Fitting a small helical binder to a Uma2 family endonuclease

How do you get a small protein to hold a surface where aromatic rings and aliphatic side chains lie among polar groups and exposed backbone? Covering the greasy parts is favorable, but every polar group stripped of its water comes at a cost. That is the problem posed by our target, a Uma2 family endonuclease from Chloroflexota. All the structures and binding changes I describe are computed predictions, and none has been measured.

The target sequence, which may be one domain of the protein, is: MTTTAPSATVAAQASPPQAPDAGSINPFPVKLRLPHAVITAGADACEKWFVDLTLANEDAPWVMELNSEGELELTMPPYEPSDEHEGEFFGELRQWNISRGRPGVATASGGAYRLPNGAIRYPDAAWTHADNLHPRPADPPRARRYCPDFVVEIRSTSQSRPSDLTELLNKMQEYMDNGAKLAWLIDPLERAVRIYRAGAAEPEFLADPETLDGEDVLPGFVFEVRRLIFDLGRSDFP

Our starting minibinder, 78 residues long, is: MSAEIIIKMLEVLLSIMGPVRGIPDEDFERLKEMLKEAKETSSKEAIKEVIREFMDVVGDRNESLKKFLDYLLKSVDR

Co-folded model of the target and the binder:
Amino acid sequence: MTTTAPSATVAAQASPPQAPDAGSINPFPVKLRLPHAVITAGADACEKWFVDLTLANEDAPWVMELNSEGELELTMPPYEPSDEHEGEFFGELRQWNISRGRPGVATASGGAYRLPNGAIRYPDAAWTHADNLHPRPADPPRARRYCPDFVVEIRSTSQSRPSDLTELLNKMQEYMDNGAKLAWLIDPLERAVRIYRAGAAEPEFLADPETLDGEDVLPGFVFEVRRLIFDLGRSDFP
Amino acid sequence: MSAEIIIKMLEVLLSIMGPVRGIPDEDFERLKEMLKEAKETSSKEAIKEVIREFMDVVGDRNESLKKFLDYLLKSVDR
């Protein structure tokens, strides 16, 4: 909770910046290489630099991540209805986790993970089986130094360009390459889902699916993606 | 975009781009002072001057940053 702008934690307290129109000028992402001395010193130094920067800039009006190439990535925070989508998803994940006796830890969009390749990511939701948890650092909050078993990314209206989708697809593959077992890219703009499975060469593409199944990774978890995400906010007046 | 948001974005960029990144000390200190003045006055012209100087210092070395600064410059009057 050292950054100021993750959409899931403070929606009522801060107005997000206006989203650019679809197909209009969008200046993000901005990529800024870390100092060479920090990159050369390794992943722990990069993490410290990143954490110190985010603590010093808690009110920054953007989302900040660190990629595996030692670049700070600045992106637009999610807008309506993407923050609502994140809430709908995490609520169901949390409820499933509790109903199963808490077999692992679920995190919302404020959870930072340092992947084995050194990237620091904030997946929109994640879950990690208790057997795969790593010790929490003793000092001030730092990124969790492991890849979650399950990751969800929900495409935002601020990510409407084809190049934005390409970057999301690359990030999903990054999670899988770094240890995730199951991942969902939920795309409300196209009403589609891409399912990534450990050991599979390609994700499975689903057009307008009614539900998503947690499979062996989240036994008994069924998420009603059409009702809770794709159809959210389509109420007509009676 | 409000002047306060633009100024905050420039402050964060400057903290990232400090002398460690190979920006000459004189350019960094000049940007820092110009930004301080723009913050104190909230003058659109002062903010534009900071952004233009930022663009000059960045040059062609970082295309995404230059594109972003150009976006901010156009946003000052909006």

The binder's first helix lies against target residues including L32, L53, N57, P61 and W62. Its fourth helix meets the target's stretch from I25 to L32 and also reaches W62. Each trial makes one or two replacements in the best design so far, which I call the current lead.

We begin with V to I at position 20, late in the first helix, where the valine rests against the target's P35. I'd call this replacement neutral for predicted binding. The isoleucine touches the target's L32 and W49 instead, perhaps an even trade of nonpolar contacts, and we keep the valine.

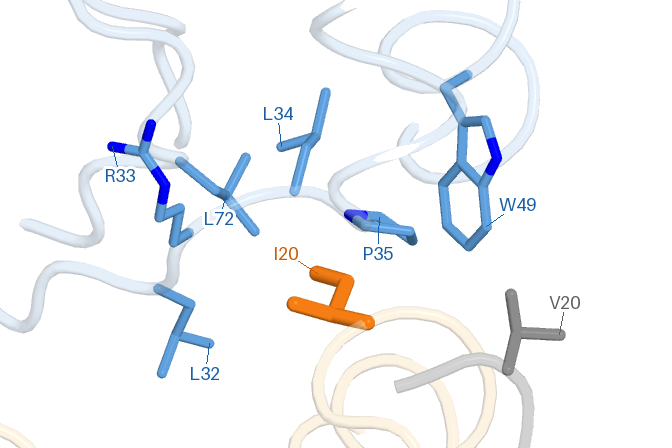
V to I at position 20 near target L32, P35 and W49, with the old binder overlaid on the new pose, the old side chain gray, the new one orange and target residues blue. These views use one predicted model apiece and draw its polar contacts as dashes; the text follows the consensus of the predictions, so the two can differ.

Next come M to F at position 9 and L to F at position 65. The methionine, in the first helix, touches the target's P61 and W62, and the leucine, in the fourth, touches its L32. Predicted binding drops. Neither ring can be placed reliably. Bulk may be the trouble, but this trial cannot separate the two replacements.

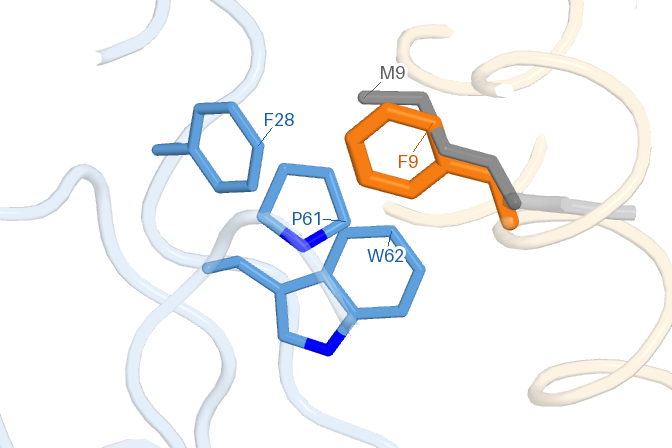
M to F at position 9, with target F28, P61 and W62.

Now take M to W at position 9 alone, changing that same neighbor of the target's P61 and W62. The binder is predicted to grip worse. Tryptophan keeps both partners and adds the target's F28, but the binder's F68 loses contact with W62. I suspect the large ring makes room for itself at another residue's expense.

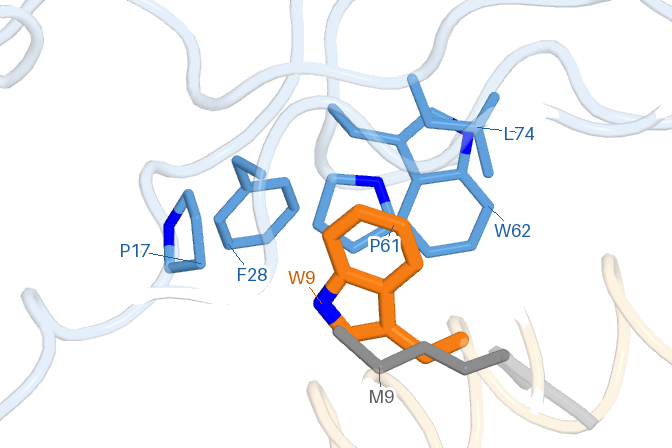
M to W at position 9, with target F28, P61 and W62.

Another trial pairs I to V at position 7, which has no steady target contact, with M to F at position 9, beside the target's P61 and W62. In silico, the pair should lower affinity. No dependable pose emerges. Both variants with phenylalanine at position 9 fare worse, which casts suspicion on it without isolating it.

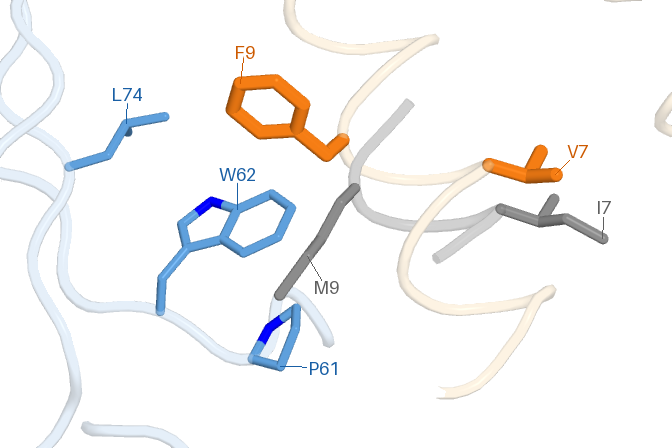
I to V at position 7 and M to F at position 9, with target P61, W62 and L74.

Along the first helix we try S to I at position 15, where the serine only grazes the target's L53 and N57. The modelled grip loosens. The isoleucine's placement is uncertain, so contacts offer no explanation, and the starting design remains the current lead.

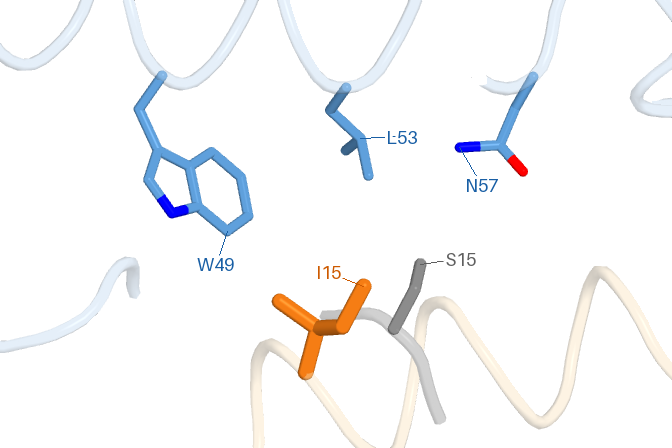
S to I at position 15, with target W49, L53 and N57.

In the loop after that helix comes R to Q at position 21. The arginine lies against the target's R33 and hydrogen bonds to its backbone. In predicted binding, this variant outperforms the current lead, and it takes over. Glutamine merely brushes the target's L32 and R33. Elsewhere, binder M9 reaches target M76 and binder S64 bonds to the backbone of target P29, while binder Y71 leaves target I25. Removing a positive charge beside the target's arginine may be worth more than the lost hydrogen bond.

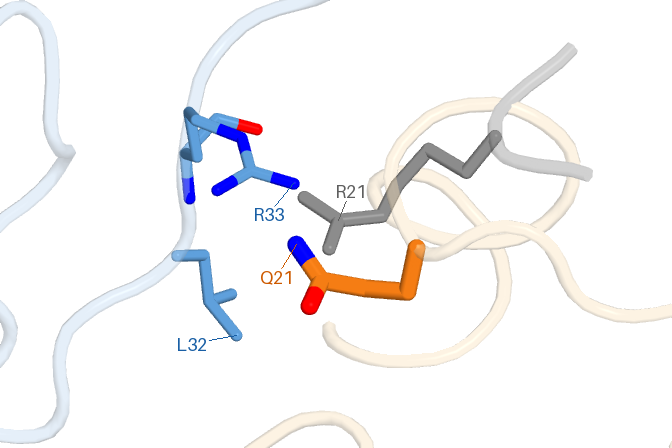
R to Q at position 21 near target L32 and R33, with the old binder overlaid on the new pose.

Carrying Q21, we try S to K at position 64 with L to I at position 65. The serine hydrogen bonds to the target's backbone at P29 and K31, and the leucine touches its L32. I'd call this pair a heavy loser for predicted binding. There is no trustworthy pose. Lysine may sacrifice the serine's short-range bonds, and isoleucine's branching may suit the helix poorly.

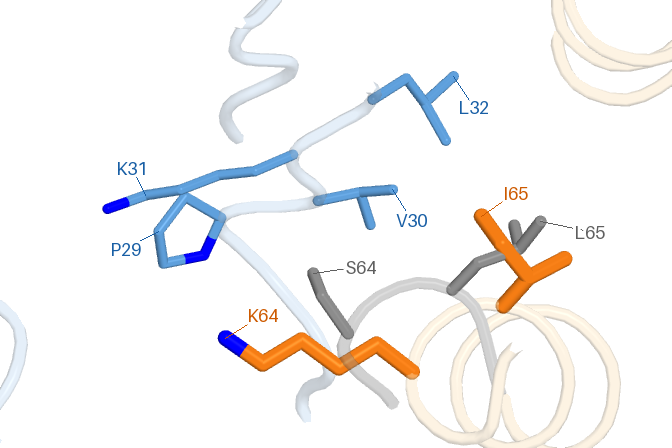
S to K at position 64 and L to I at position 65, with target P29, K31 and L32.

Consider F to D at position 68, where a ring from the fourth helix nestles among the target's P27, F28, V30 and W62. Computed binding drops steeply. The aspartate cannot be placed with confidence, but a small, charged group is presumably a poor substitute among such nonpolar neighbors.

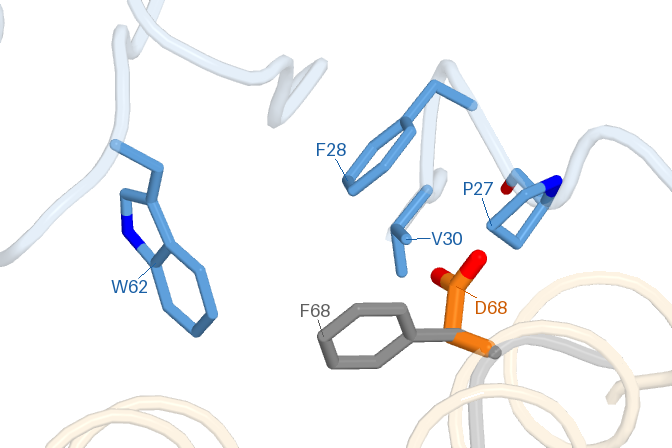
F to D at position 68, overlaid on the earlier design's pose, with target P27, F28, V30 and W62.

Now we take L to F at position 65 by itself, changing the leucine that touches the target's L32. The binder is expected to grip worse. The ring still meets L32, but binder M9 loses target M76, and binder S64 loses its bond to target P29. The extra bulk probably shifts the binder on the surface.

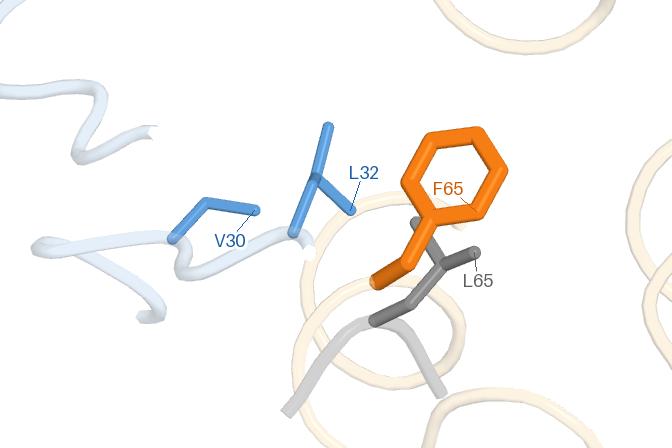
L to F at position 65, with target V30 and L32.

With F to Y at position 68, we add a hydroxyl to the ring among the target's P27, F28, V30 and W62. In silico, this should lower affinity. Tyrosine keeps those neighbors, yet the binder's K8, M9 and S64 lose their contacts with the target's P61, M76 and P29, respectively. Accommodating even a hydroxyl here seems to disturb the wider fit.

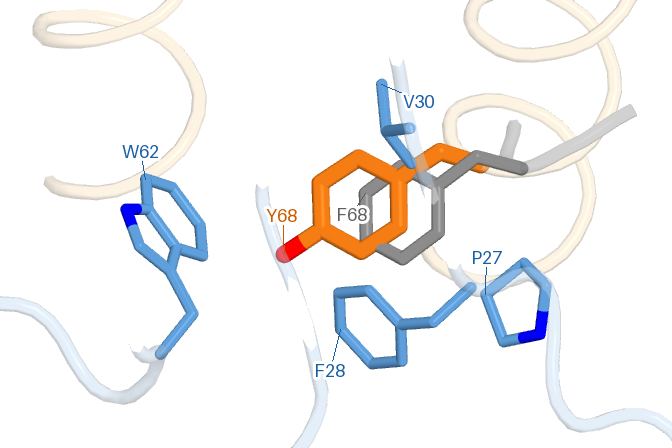
F to Y at position 68, with target P27, F28, V30 and W62.

The next trial combines I to R at position 16 with L to Q at position 65. The isoleucine sits against the target's L32, L53 and L72, and the leucine shares L32. The predicted grip loosens greatly. No reliable pose results. Putting charged and polar groups against a leucine cluster is the likely cost, though I cannot divide the blame.

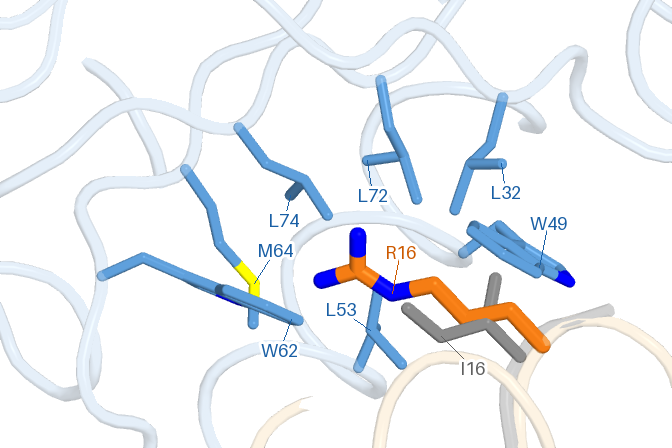
I to R at position 16, overlaid on the earlier design's pose, with target L32, L53 and L72.

In the middle of the first helix we try V to S at position 12, where the valine contacts the target's N57 and W62. This variant's predicted binding far outperforms the current lead, so we carry it forward. Serine stays against W62 and hydrogen bonds to both residues, although binder K8 loses its salt bridge to target D59. Asparagine's amide and tryptophan's ring NH can both use polar partners, so a small hydroxyl plausibly satisfies groups that valine could only cover.

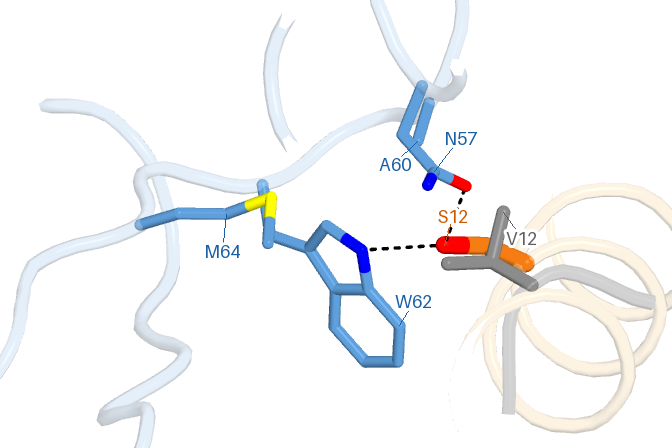
V to S at position 12, with target N57, A60 and W62.

From there we make K to Q at position 8 and L to Y at position 13. The lysine leans on the target's P61 and the leucine on its W62. I'd call the pair a loser for predicted binding, by a wide margin. Neither new side chain has a dependable placement. Tyrosine may crowd W62, but the glutamine could also contribute.

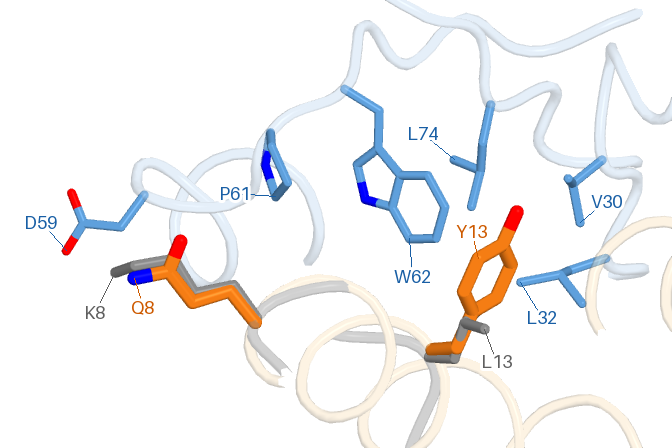
K to Q at position 8 and L to Y at position 13, overlaid on the earlier design's pose, with target D59, P61 and W62.

Next, S to I at position 15 comes with P to F at position 19. The serine just skims the target's N57, and the proline has no steady target contact. Predicted binding rises, and this becomes the current lead. I15 rests on the target's N57, while F19 spreads over its W49, D52, L53 and A56 and makes a backbone hydrogen bond to W49. The binder's S12 and I16 gain contacts, while its I5 and L65 lose theirs. Covering more of the target's helix is an appealing explanation, especially since I15 alone hurts an earlier design. But F19 is never tried alone, so the credit belongs to the pair.

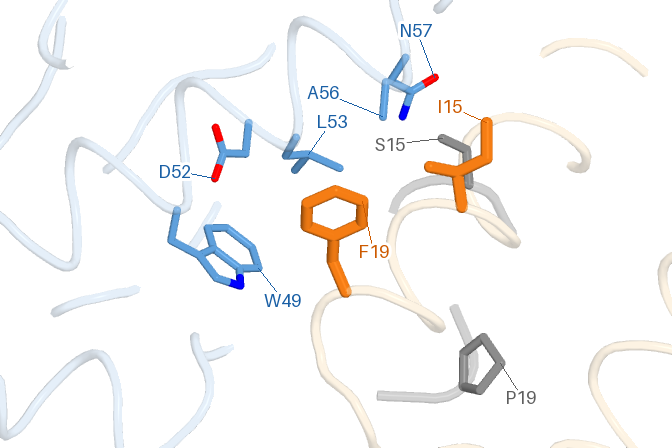
S to I at position 15 and P to F at position 19 near target W49, D52, L53, A56 and N57, with the old binder overlaid on the new pose.

Back on the fourth helix, we combine S to K at position 64 with K to I at position 66. The serine touches the target's K31 and bonds to its backbone, while position 66 has no steady target partner. The binder is predicted to grip worse. The new lysine loses that bond and puts positive charge near K31, and the isoleucine stays out of contact. That points toward position 64, without proving it.

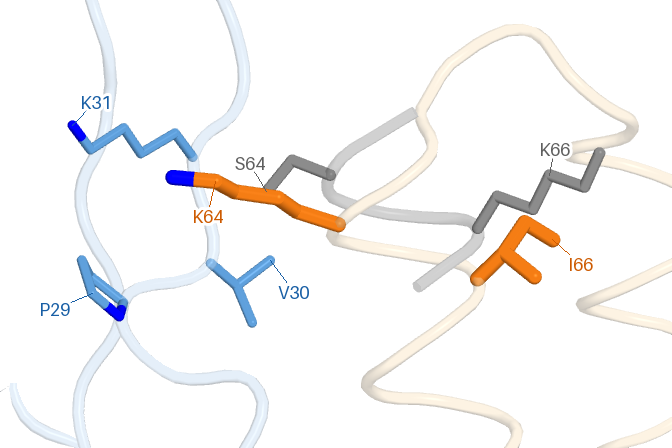
S to K at position 64 and K to I at position 66, with target P29, V30 and K31.

At the binder's tail, R to A at position 78 changes a residue with no lasting target contact. In silico, this should leave affinity about the same. Alanine makes no steady contact either, which probably explains the indifference, and the arginine stays.

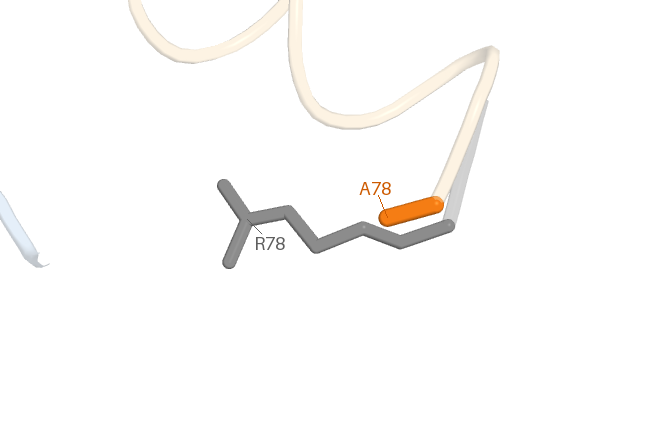
R to A at position 78, with no target residue close enough to be drawn.

Then we try K to Q at position 67, where the lysine lies along the target's I25 and P27. The modelled grip neither tightens nor loosens appreciably. Glutamine only brushes those residues, suggesting that this contact contributes little. The current lead stands.

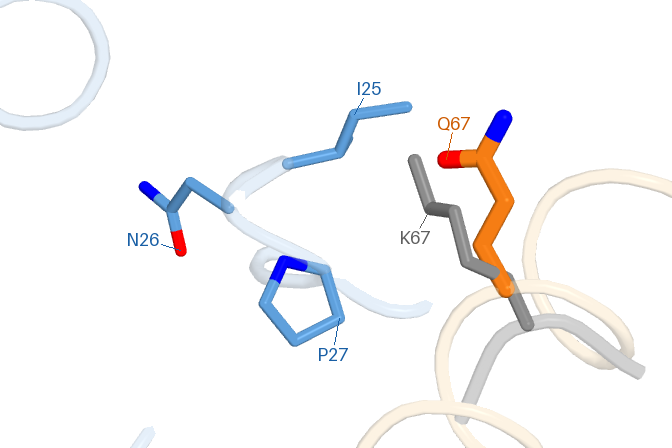
K to Q at position 67, with target I25, N26 and P27.

We return to V to I at position 20, where the valine now touches the target's L32 and W49. This variant's predicted binding parallels the current lead, so the valine stays. Isoleucine keeps the same partners, while binder I16 loses target L32. The added carbon may simply redistribute the packing.

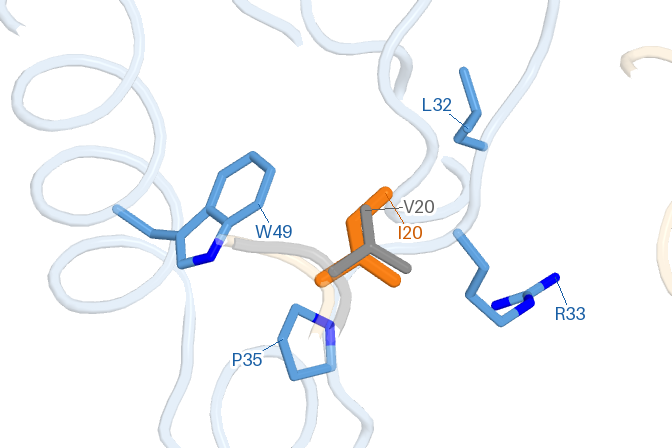
V to I at position 20, with target L32, P35 and W49.

The best design overall therefore carries V to S at position 12, S to I at position 15, P to F at position 19 and R to Q at position 21. It is predicted to bind far better than the starting design, and its interface is modelled with confidence.

Its sequence is: MSAEIIIKMLESLLIIMGFVQGIPDEDFERLKEMLKEAKETSSKEAIKEVIREFMDVVGDRNESLKKFLDYLLKSVDR

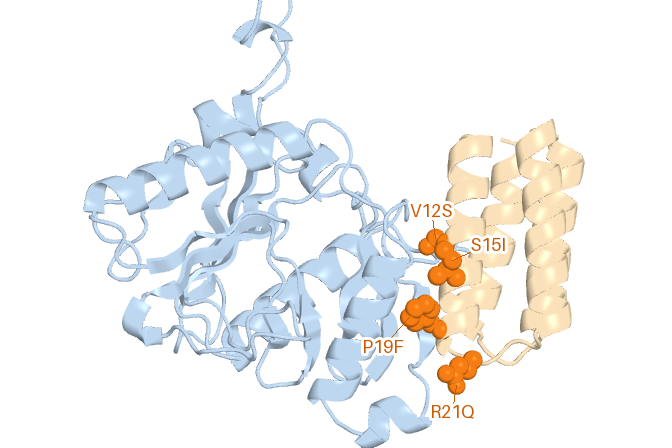
The whole final complex, with the target pale blue, the binder pale orange and the side chains that differ from the start as orange spheres.

So what does this target want? The predictions favor a largely nonpolar binder face with small hydrogen-bonding residues at particular spots. The clearest is serine at position 12, paired with the target's N57 and W62. Around it, they favor a flexible methionine at position 9, and the best design retains leucine at 13 against target W62 and isoleucine at 16 against the target's leucines. Isoleucine at 15 and phenylalanine at 19 are favored together along the target's helix. Position 20 accepts valine or isoleucine, and position 21 does better with neutral glutamine than with arginine. On the fourth helix, the predictions favor phenylalanine at 68 in its nonpolar pocket and, less certainly, serine at 64 against the target's backbone.

They argue against aromatic bulk at binder positions 9 and 65, a charge or hydroxyl at 68, and polar replacements at 16 and 65 together. They also suggest keeping positive charge away from the target's K31 and R33. And they favor looking across the whole interface, because a replacement can keep all its own contacts while other residues lose theirs.